# Side-chain substitutions in a nanobody designed against a YmgB/AriR family protein

The target was a biofilm development regulator of the YmgB/AriR family from Erwiniaceae.

Target sequence: MPQTRVGPALQNYLDSPDEQYATEAAIIGSIVRKLVATTGHVNNRAIILALVNELESKNNPIHQDVLRNCLQIVVGHTPDENN

Starting nanobody, numbered sequentially along the chain: QVQLVESGGGSVQAGGSLRLSCAASGNISGILSMGWFRQAPGKEREGVAALTTATGKTYYADSVKGRFTVSLDNAKNTVYLQMNSLKPEDTALYYCAASKLYLGDYILRAEKYAYWGQGTQVTVSA

Predicted starting complex, target first:
Amino acid sequence: MPQTRVGPALQNYLDSPDEQYATEAAIIGSIVRKLVATTGHVNNRAIILALVNELESKNNPIHQDVLRNCLQIVVGHTPDENN
Amino acid sequence: QVQLVESGGGSVQAGGSLRLSCAASGNISGILSMGWFRQAPGKEREGVAALTTATGKTYYADSVKGRFTVSLDNAKNTVYLQMNSLKPEDTALYYCAASKLYLGDYILRAEKYAYWGQGTQVTVSA
């Protein structure tokens, strides 16, 4: 099972995000670039983990509502692998 | 659709131990929170123990801290509740629940959960 890139559904969304979620799309894109730069690979699961770690940080500069929206975007574009 | 099936309930004397299991199946991608709730006759359903699936961070009701341990086996998609030093006041119907939301400090609030199991009875005799 390949875990070396962002899933196609999420990538398609990030290429043309809803205008109202442009900030969230930018944050997700920044996380993707950071993961590639630091570990050499990325998948939707790694993005989810990064977002949850940001939400659990007490010194988080990003507003929690925005981070929760980011999580819902990634989760909503992560297909069920068992189906 | 997420299906949750609890097992491991039963009767035990005070001071005893039980381990509950909750197997998750169906559209389980994106479940961010899982936990255990309980309801005694004539009382409101209350949160017992829960965890954030991504990080494994656990949360406990004060009444069970130090006695109960919640854990997750990702390979089996199964959450466990190890209950030690059981007391008669732990007698209740225990439910497994799951949410596709990050809940944080609200993770023990039953109204935040969309998916529920059928429950498994735990009875602790004096």

All structures, and all judgements of whether binding rose, fell or held, were computed rather than measured.

## 1. I28->V

In the starting design, which served as the first parent, I28 of CDR1 only brushed the target's D80 and N82. Binding was predicted to be unaffected by I28->V. Valine kept a faint contact with D80, suggesting that the methyl group it lacked had contributed little. The parent was retained.

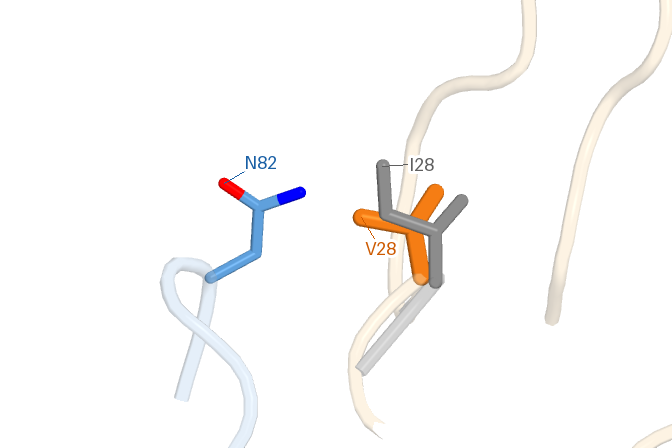
I28->V near target N82, with the old side chain in gray, the new one in orange and target residues in blue. Dashes in these pictures mark polar contacts in a single prediction; the description keeps to bonds found in a majority of the models.

## 2. S29->G/G30->F/Y59->R/Y102->F

In CDR1, S29 rested against target D80 and G30 grazed V75. Y59 of CDR2 lightly touched target E56, while Y102 of CDR3 lay across V52, L55, E56 and L71. Together, the substitutions seemed to diminish predicted affinity severely. No reliable binding arrangement emerged, so the loss could not be traced to any one of them, and the set was discarded.

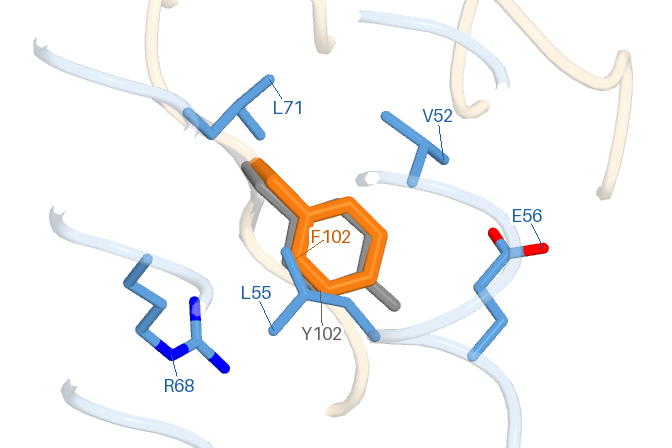
Y102->F with target V52, L55, E56, R68 and L71.

## 3. S29->N

This round changed only the serine lying against target D80. In the calculations, S29->N appeared neutral for binding. Asparagine preserved that packing, hydrogen-bonded to the backbone of target P79 and used its own backbone to bond to D80. Such bonds may have been worth little on a loop where water could supply equivalent partners. The parent stayed unchanged.

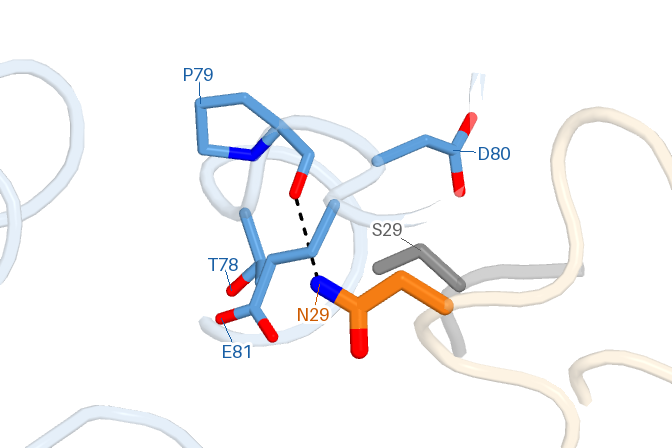
S29->N with target T78, P79, D80 and E81.

## 4. Y102->H

The binder's Y102 spanned the target's helical residues V52, L55, E56 and L71. Y102->H amounted to a large predicted loss for binding. The complex could no longer be modelled with confidence, and here a single substitution was responsible. The smaller, more polar imidazole was probably a poor cover for this largely aliphatic patch. Tyrosine was kept.

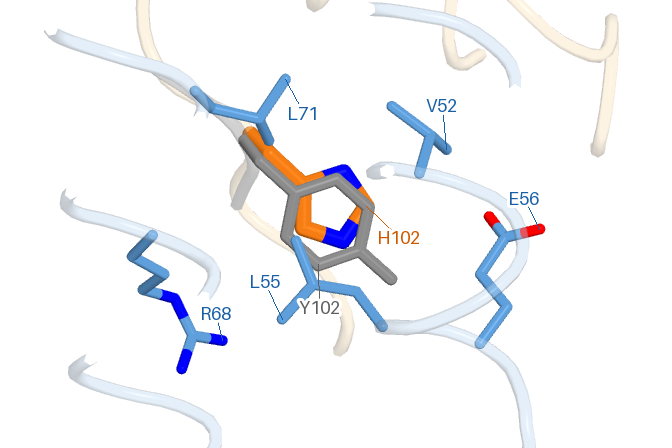
Y102->H laid onto the parent's pose, with target V52, L55, E56, R68 and L71.

## 5. L32->T/T55->V/Y59->R/Y102->M

L32 of CDR1 sat against target L71 and V75, and T55 of CDR2 against target V52. The binder's Y59 skimmed E56, and its Y102 covered the patch around target L55. Placed in the parent, the combination proved highly unfavorable to modelled binding and gave no dependable pose. Shortening L32 and removing the ring at 102 could both have weakened hydrophobic packing, although neither was tested separately. The variant was dropped.

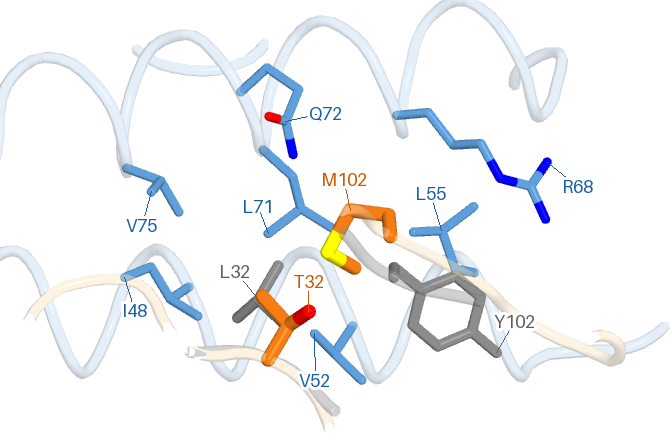
Y102->M and L32->T laid onto the parent's pose, with target residues including V52, L55, L71 and V75.

## 6. I28->V/S29->K/G30->Q/L101->I

Of the CDR1 residues, S29 packed against target D80, I28 grazed D80 and N82, and G30 grazed V75. L101 of CDR3 just reached target Q72. The variant showed improved predicted binding and became the parent.

Q30 now leaned on target V75 and hydrogen-bonded to the backbones of V75 and T78, while the backbone of binder Y102 gained a bond to target R68. K29 still packed against D80, and V28 and I101 remained marginal. The glutamine was a plausible source of the gain, but this round alone could not establish that.

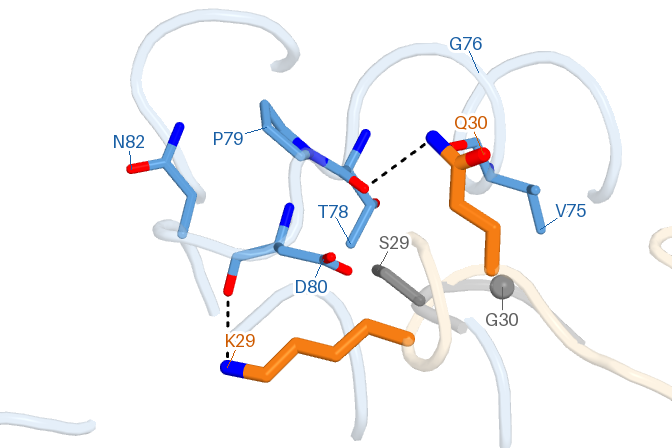
S29->K and G30->Q with target V75, G76, T78, P79, D80 and N82.

## 7. T52->L/T55->S/I101->Y/Y102->E

In CDR2, the binder's T52 lightly touched the target's V52 and E56, and T55 packed against the same valine. In CDR3, I101 brushed target Q72, and Y102 engaged V52, L55, E56, R68 and L71. With these substitutions, predicted binding suffered heavily, and no credible complex was obtained. Glutamate at 102 would have put a negative charge among hydrophobic residues and near target E56, a likely but unisolated cause. None of the set was carried forward.

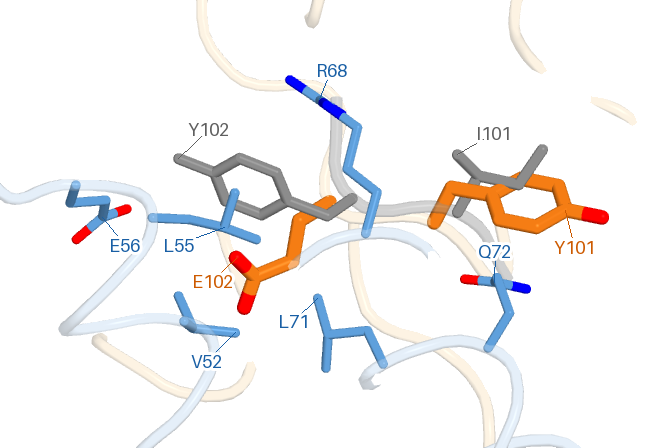
Y102->E and I101->Y laid onto the parent's pose, with target V52, L55, E56, R68, L71 and Q72.

## 8. Q30->G

The binder's Q30 packed against target V75 and bonded to the backbones of V75 and T78. Restoring glycine seemed to diminish the computed affinity. G30 lost those bonds and kept only a trace of contact with V75. This reversion isolated the glutamine's contribution, and suggested that its amide usefully reached backbone groups where the target's helix gave way to a loop. Q30 was retained.

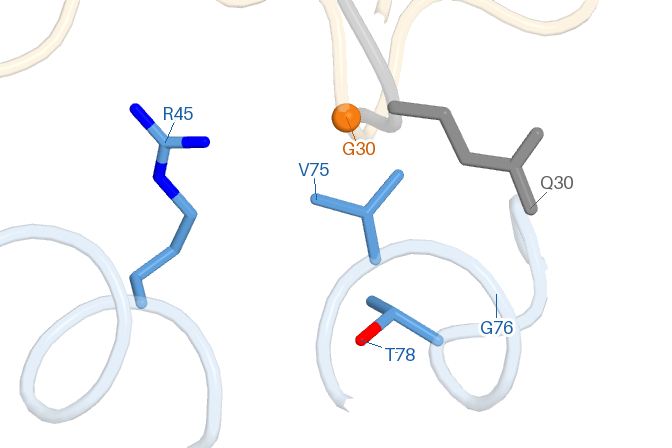
Q30->G with target R45, V75, G76 and T78.

## 9. Y59->D

Y59 of CDR2 made only glancing contact with target E56. According to the predictions, Y59->D boosted binding, and the variant became the parent. Aspartate formed no persistent contact with the target, so the contacts did not explain the gain. An indirect effect on CDR2 was possible.

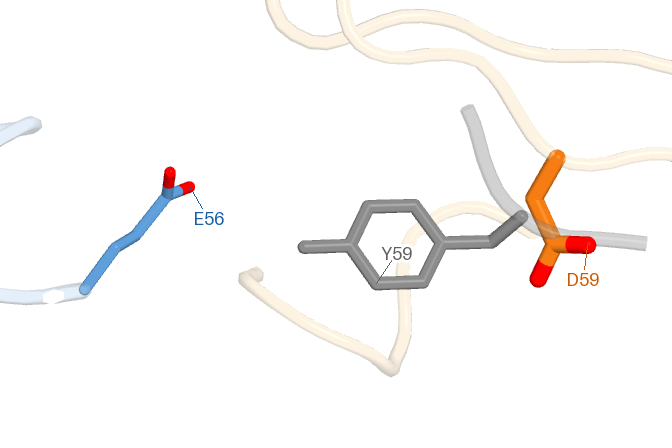
Y59->D with target E56.

## 10. V28->I/K29->L/T53->I/K100->R

In this parent, V28 grazed target D80, and K29 skirted I48, T78, P79, E81 and N82. T53 of CDR2 had no lasting contact, while K100 of CDR3 brushed target Q72 and V75. The set was, by prediction, a loss for binding and was rejected.

L29 packed against target T78 and E81, I28 lost contact, and I53 just reached target R45. The backbone of R100 bonded to Q72, and binder N27 settled against D80. Exchanging lysine for leucine beside an acidic loop may have been costly, but no substitution could be singled out.

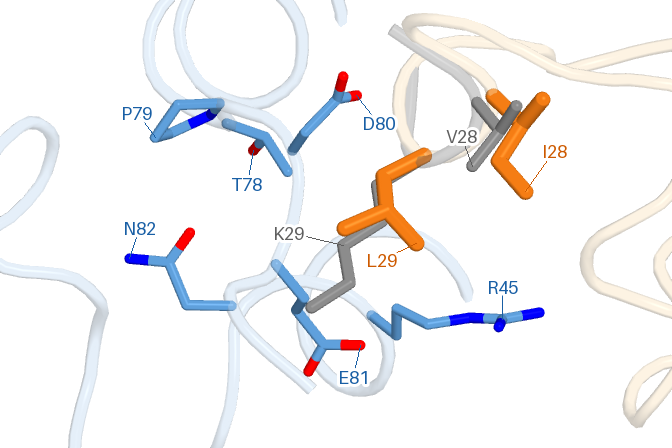
K29->L and V28->I with target R45, T78, P79, D80, E81 and N82.

## 11. T55->K

The binder's T55 rested on target V52. Introduced into the parent, T55->K was unfavorable to predicted binding. Lysine packed against target L49 and V52, hydrogen-bonded to N53 and formed a salt bridge with E56, but the neighbouring binder A54 lost its packing against L49. That close fit, together with the cost of ordering a long, flexible side chain, may have outweighed the new interactions. Threonine was kept.

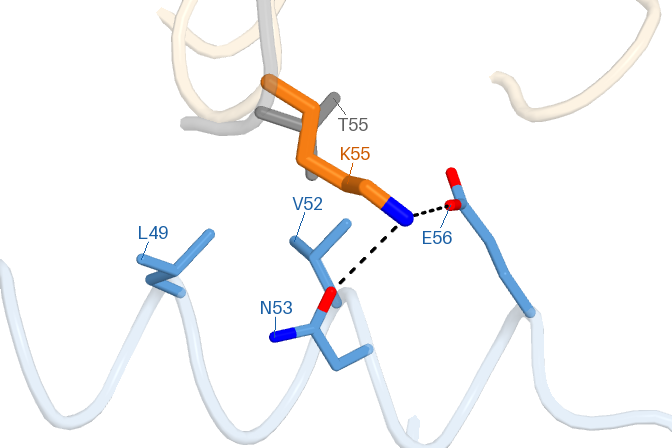
T55->K with target L49, V52, N53 and E56.

## 12. N27->S/I31->V/L32->W/A54->S

In CDR1, N27 lightly touched target D80, I31 had no stable contact, and L32 lay against L71 and V75. A54 of CDR2 sat against target L49 and V52. The variant showed greatly reduced binding in the modelling, with no trustworthy pose, and was set aside. Tryptophan may have crowded the leucine's site, or serine may have brought an unpaired hydroxyl onto a nonpolar surface; the round could not separate these possibilities.

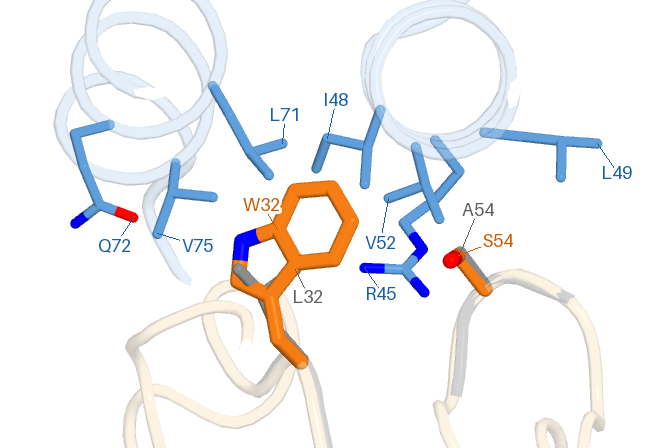
L32->W and A54->S laid onto the parent's pose, with target residues including L49, V52, L71 and V75.

## 13. T52->L

The binder's T52 now only grazed the target's V52. With T52->L alone, predicted binding improved, and the variant became the parent. Leucine packed against target E56, which also gained a salt bridge from binder K57. The longer side chain probably covered the glutamate's aliphatic stem while leaving its carboxylate available to the lysine. The same substitution had been part of round 7, where its companions evidently masked any benefit.

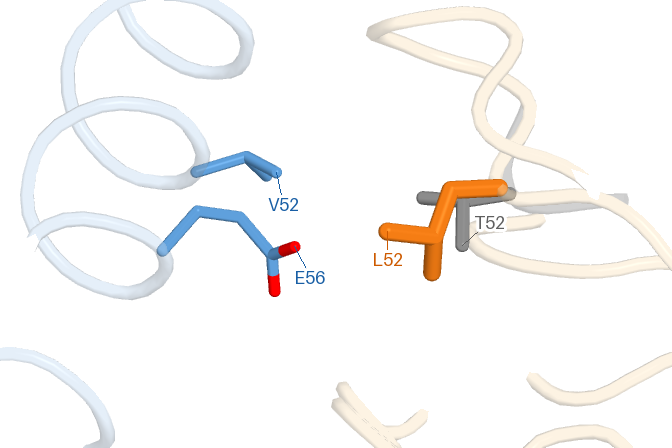
T52->L in the binder, with target V52 and E56.

## 14. D105->P

D105 of CDR3 made faint contact with K58 in a target loop. D105->P seemed to leave predicted affinity intact. Proline had no consistent target contact. Elsewhere, binder T53 and the backbone of K29 bonded to target R45, and a close approach between the positive charges of K29 and R45 disappeared. These shifts brought no evident net benefit, and the parent was retained.

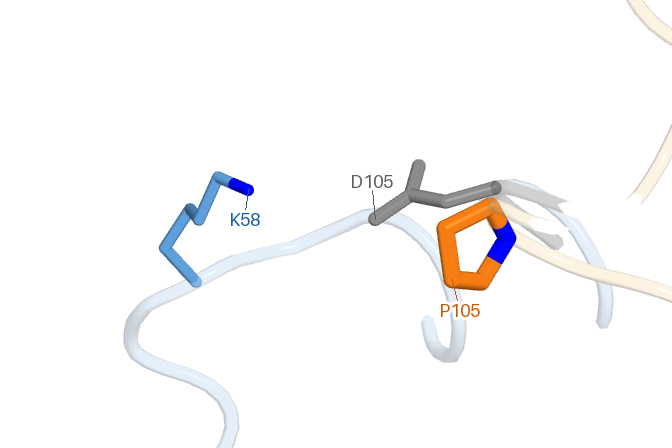
D105->P with target K58.

## 15. A54->I

The methyl group of binder A54 sat against target L49 and V52. In the calculations, A54->I appeared to compromise binding severely. Isoleucine reached target R45 and I48 as well, but binder L32 lost its packing against L71, and T55 its packing against V52. Binder K29 also no longer lay close to R45. The branched side chain probably acted as a wedge, holding neighbouring residues off the helices. Alanine was kept.

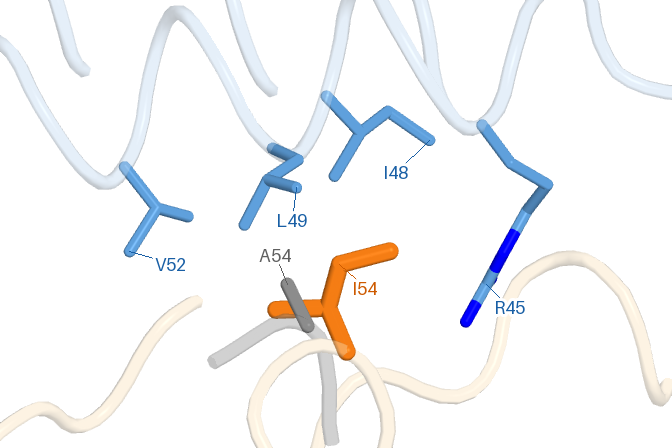
A54->I with target R45, I48, L49 and V52.

## 16. E111->D

E111 of CDR3 had no sustained contact with the target. E111->D was a predicted non-event for binding. Aspartate kept the charge and likewise stayed clear of the target. Binder K29 again exchanged its like-charge approach to R45 for a backbone hydrogen bond, which suggested that this shift mattered little. The substitution was not adopted.

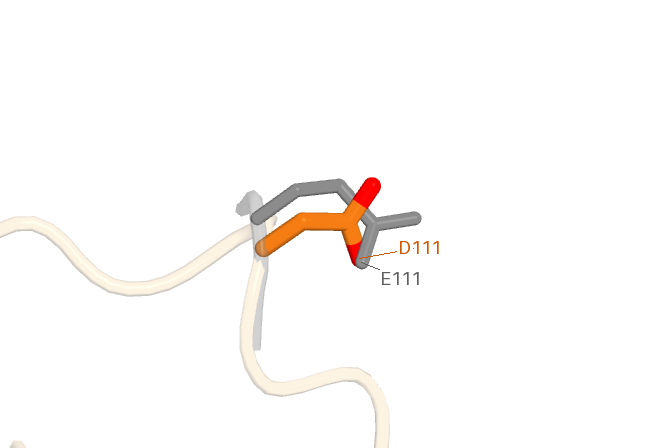
E111->D, with no target residue near enough to be drawn.

## 17. A114->S

A114 of CDR3 also lay outside the interface. Placed in the parent, A114->S seemed inconsequential for predicted binding. Serine made no lasting target contact, so its hydroxyl presumably had little to gain or disturb. The parent stood.

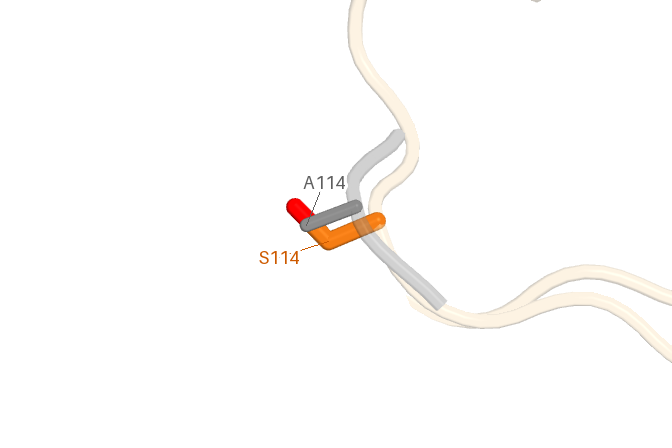
A114->S, with no target residue close enough to be shown.

## What the target asked of a binder

The best design came from round 13 and carried I28->V/S29->K/G30->Q/T52->L/Y59->D/L101->I. Its interface was modelled with confidence, and it was predicted to bind far better than the starting nanobody.

Final sequence: QVQLVESGGGSVQAGGSLRLSCAASGNVKQILSMGWFRQAPGKEREGVAALLTATGKTDYADSVKGRFTVSLDNAKNTVYLQMNSLKPEDTALYYCAASKIYLGDYILRAEKYAYWGQGTQVTVSA

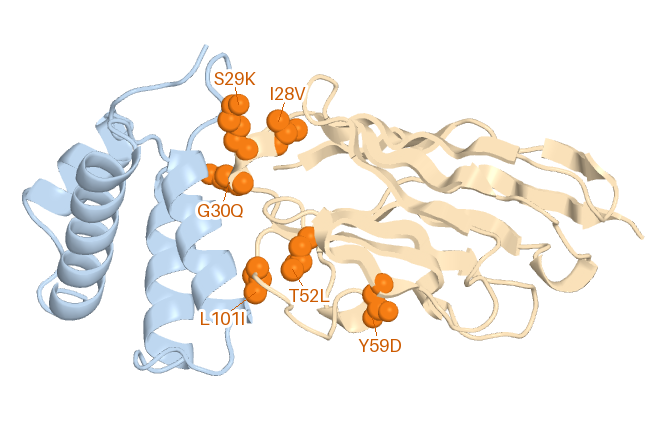
The final complex, with the target in pale blue, the binder in pale orange and the side chains that differ from the start as orange spheres.

The predictions favored a close fit to the target's hydrophobic helical surface. Binder Y102 was central, covering target L55, E56, R68 and L71, bonding to E56 and, through its backbone, to R68. Every variant lacking it lost a reliable pose, although only histidine was tested alone. Beside it, the favored arrangement kept the binder's aliphatic L32 against target L71 and V75, a very small A54 against L49 and V52, and a compact T55 against V52. Leucine at 32 was never varied on its own.

Around this core, the predictions favored glutamine at binder position 30, able to reach the backbones of target V75 and T78, and leucine at 52, packed against target E56 alongside the K57 salt bridge. Aspartate was preferred to tyrosine at 59 for reasons the contacts did not reveal. The individual changes at 28, 29, 105, 111 and 114 made little difference.

The changes to avoid, by prediction, were replacing the tyrosine at 102, removing the side chain at 30, adding bulk at 54 and placing a long, charged residue at 55. In the last two cases, the larger side chain gained contacts of its own while its neighbours lost their packing against the target.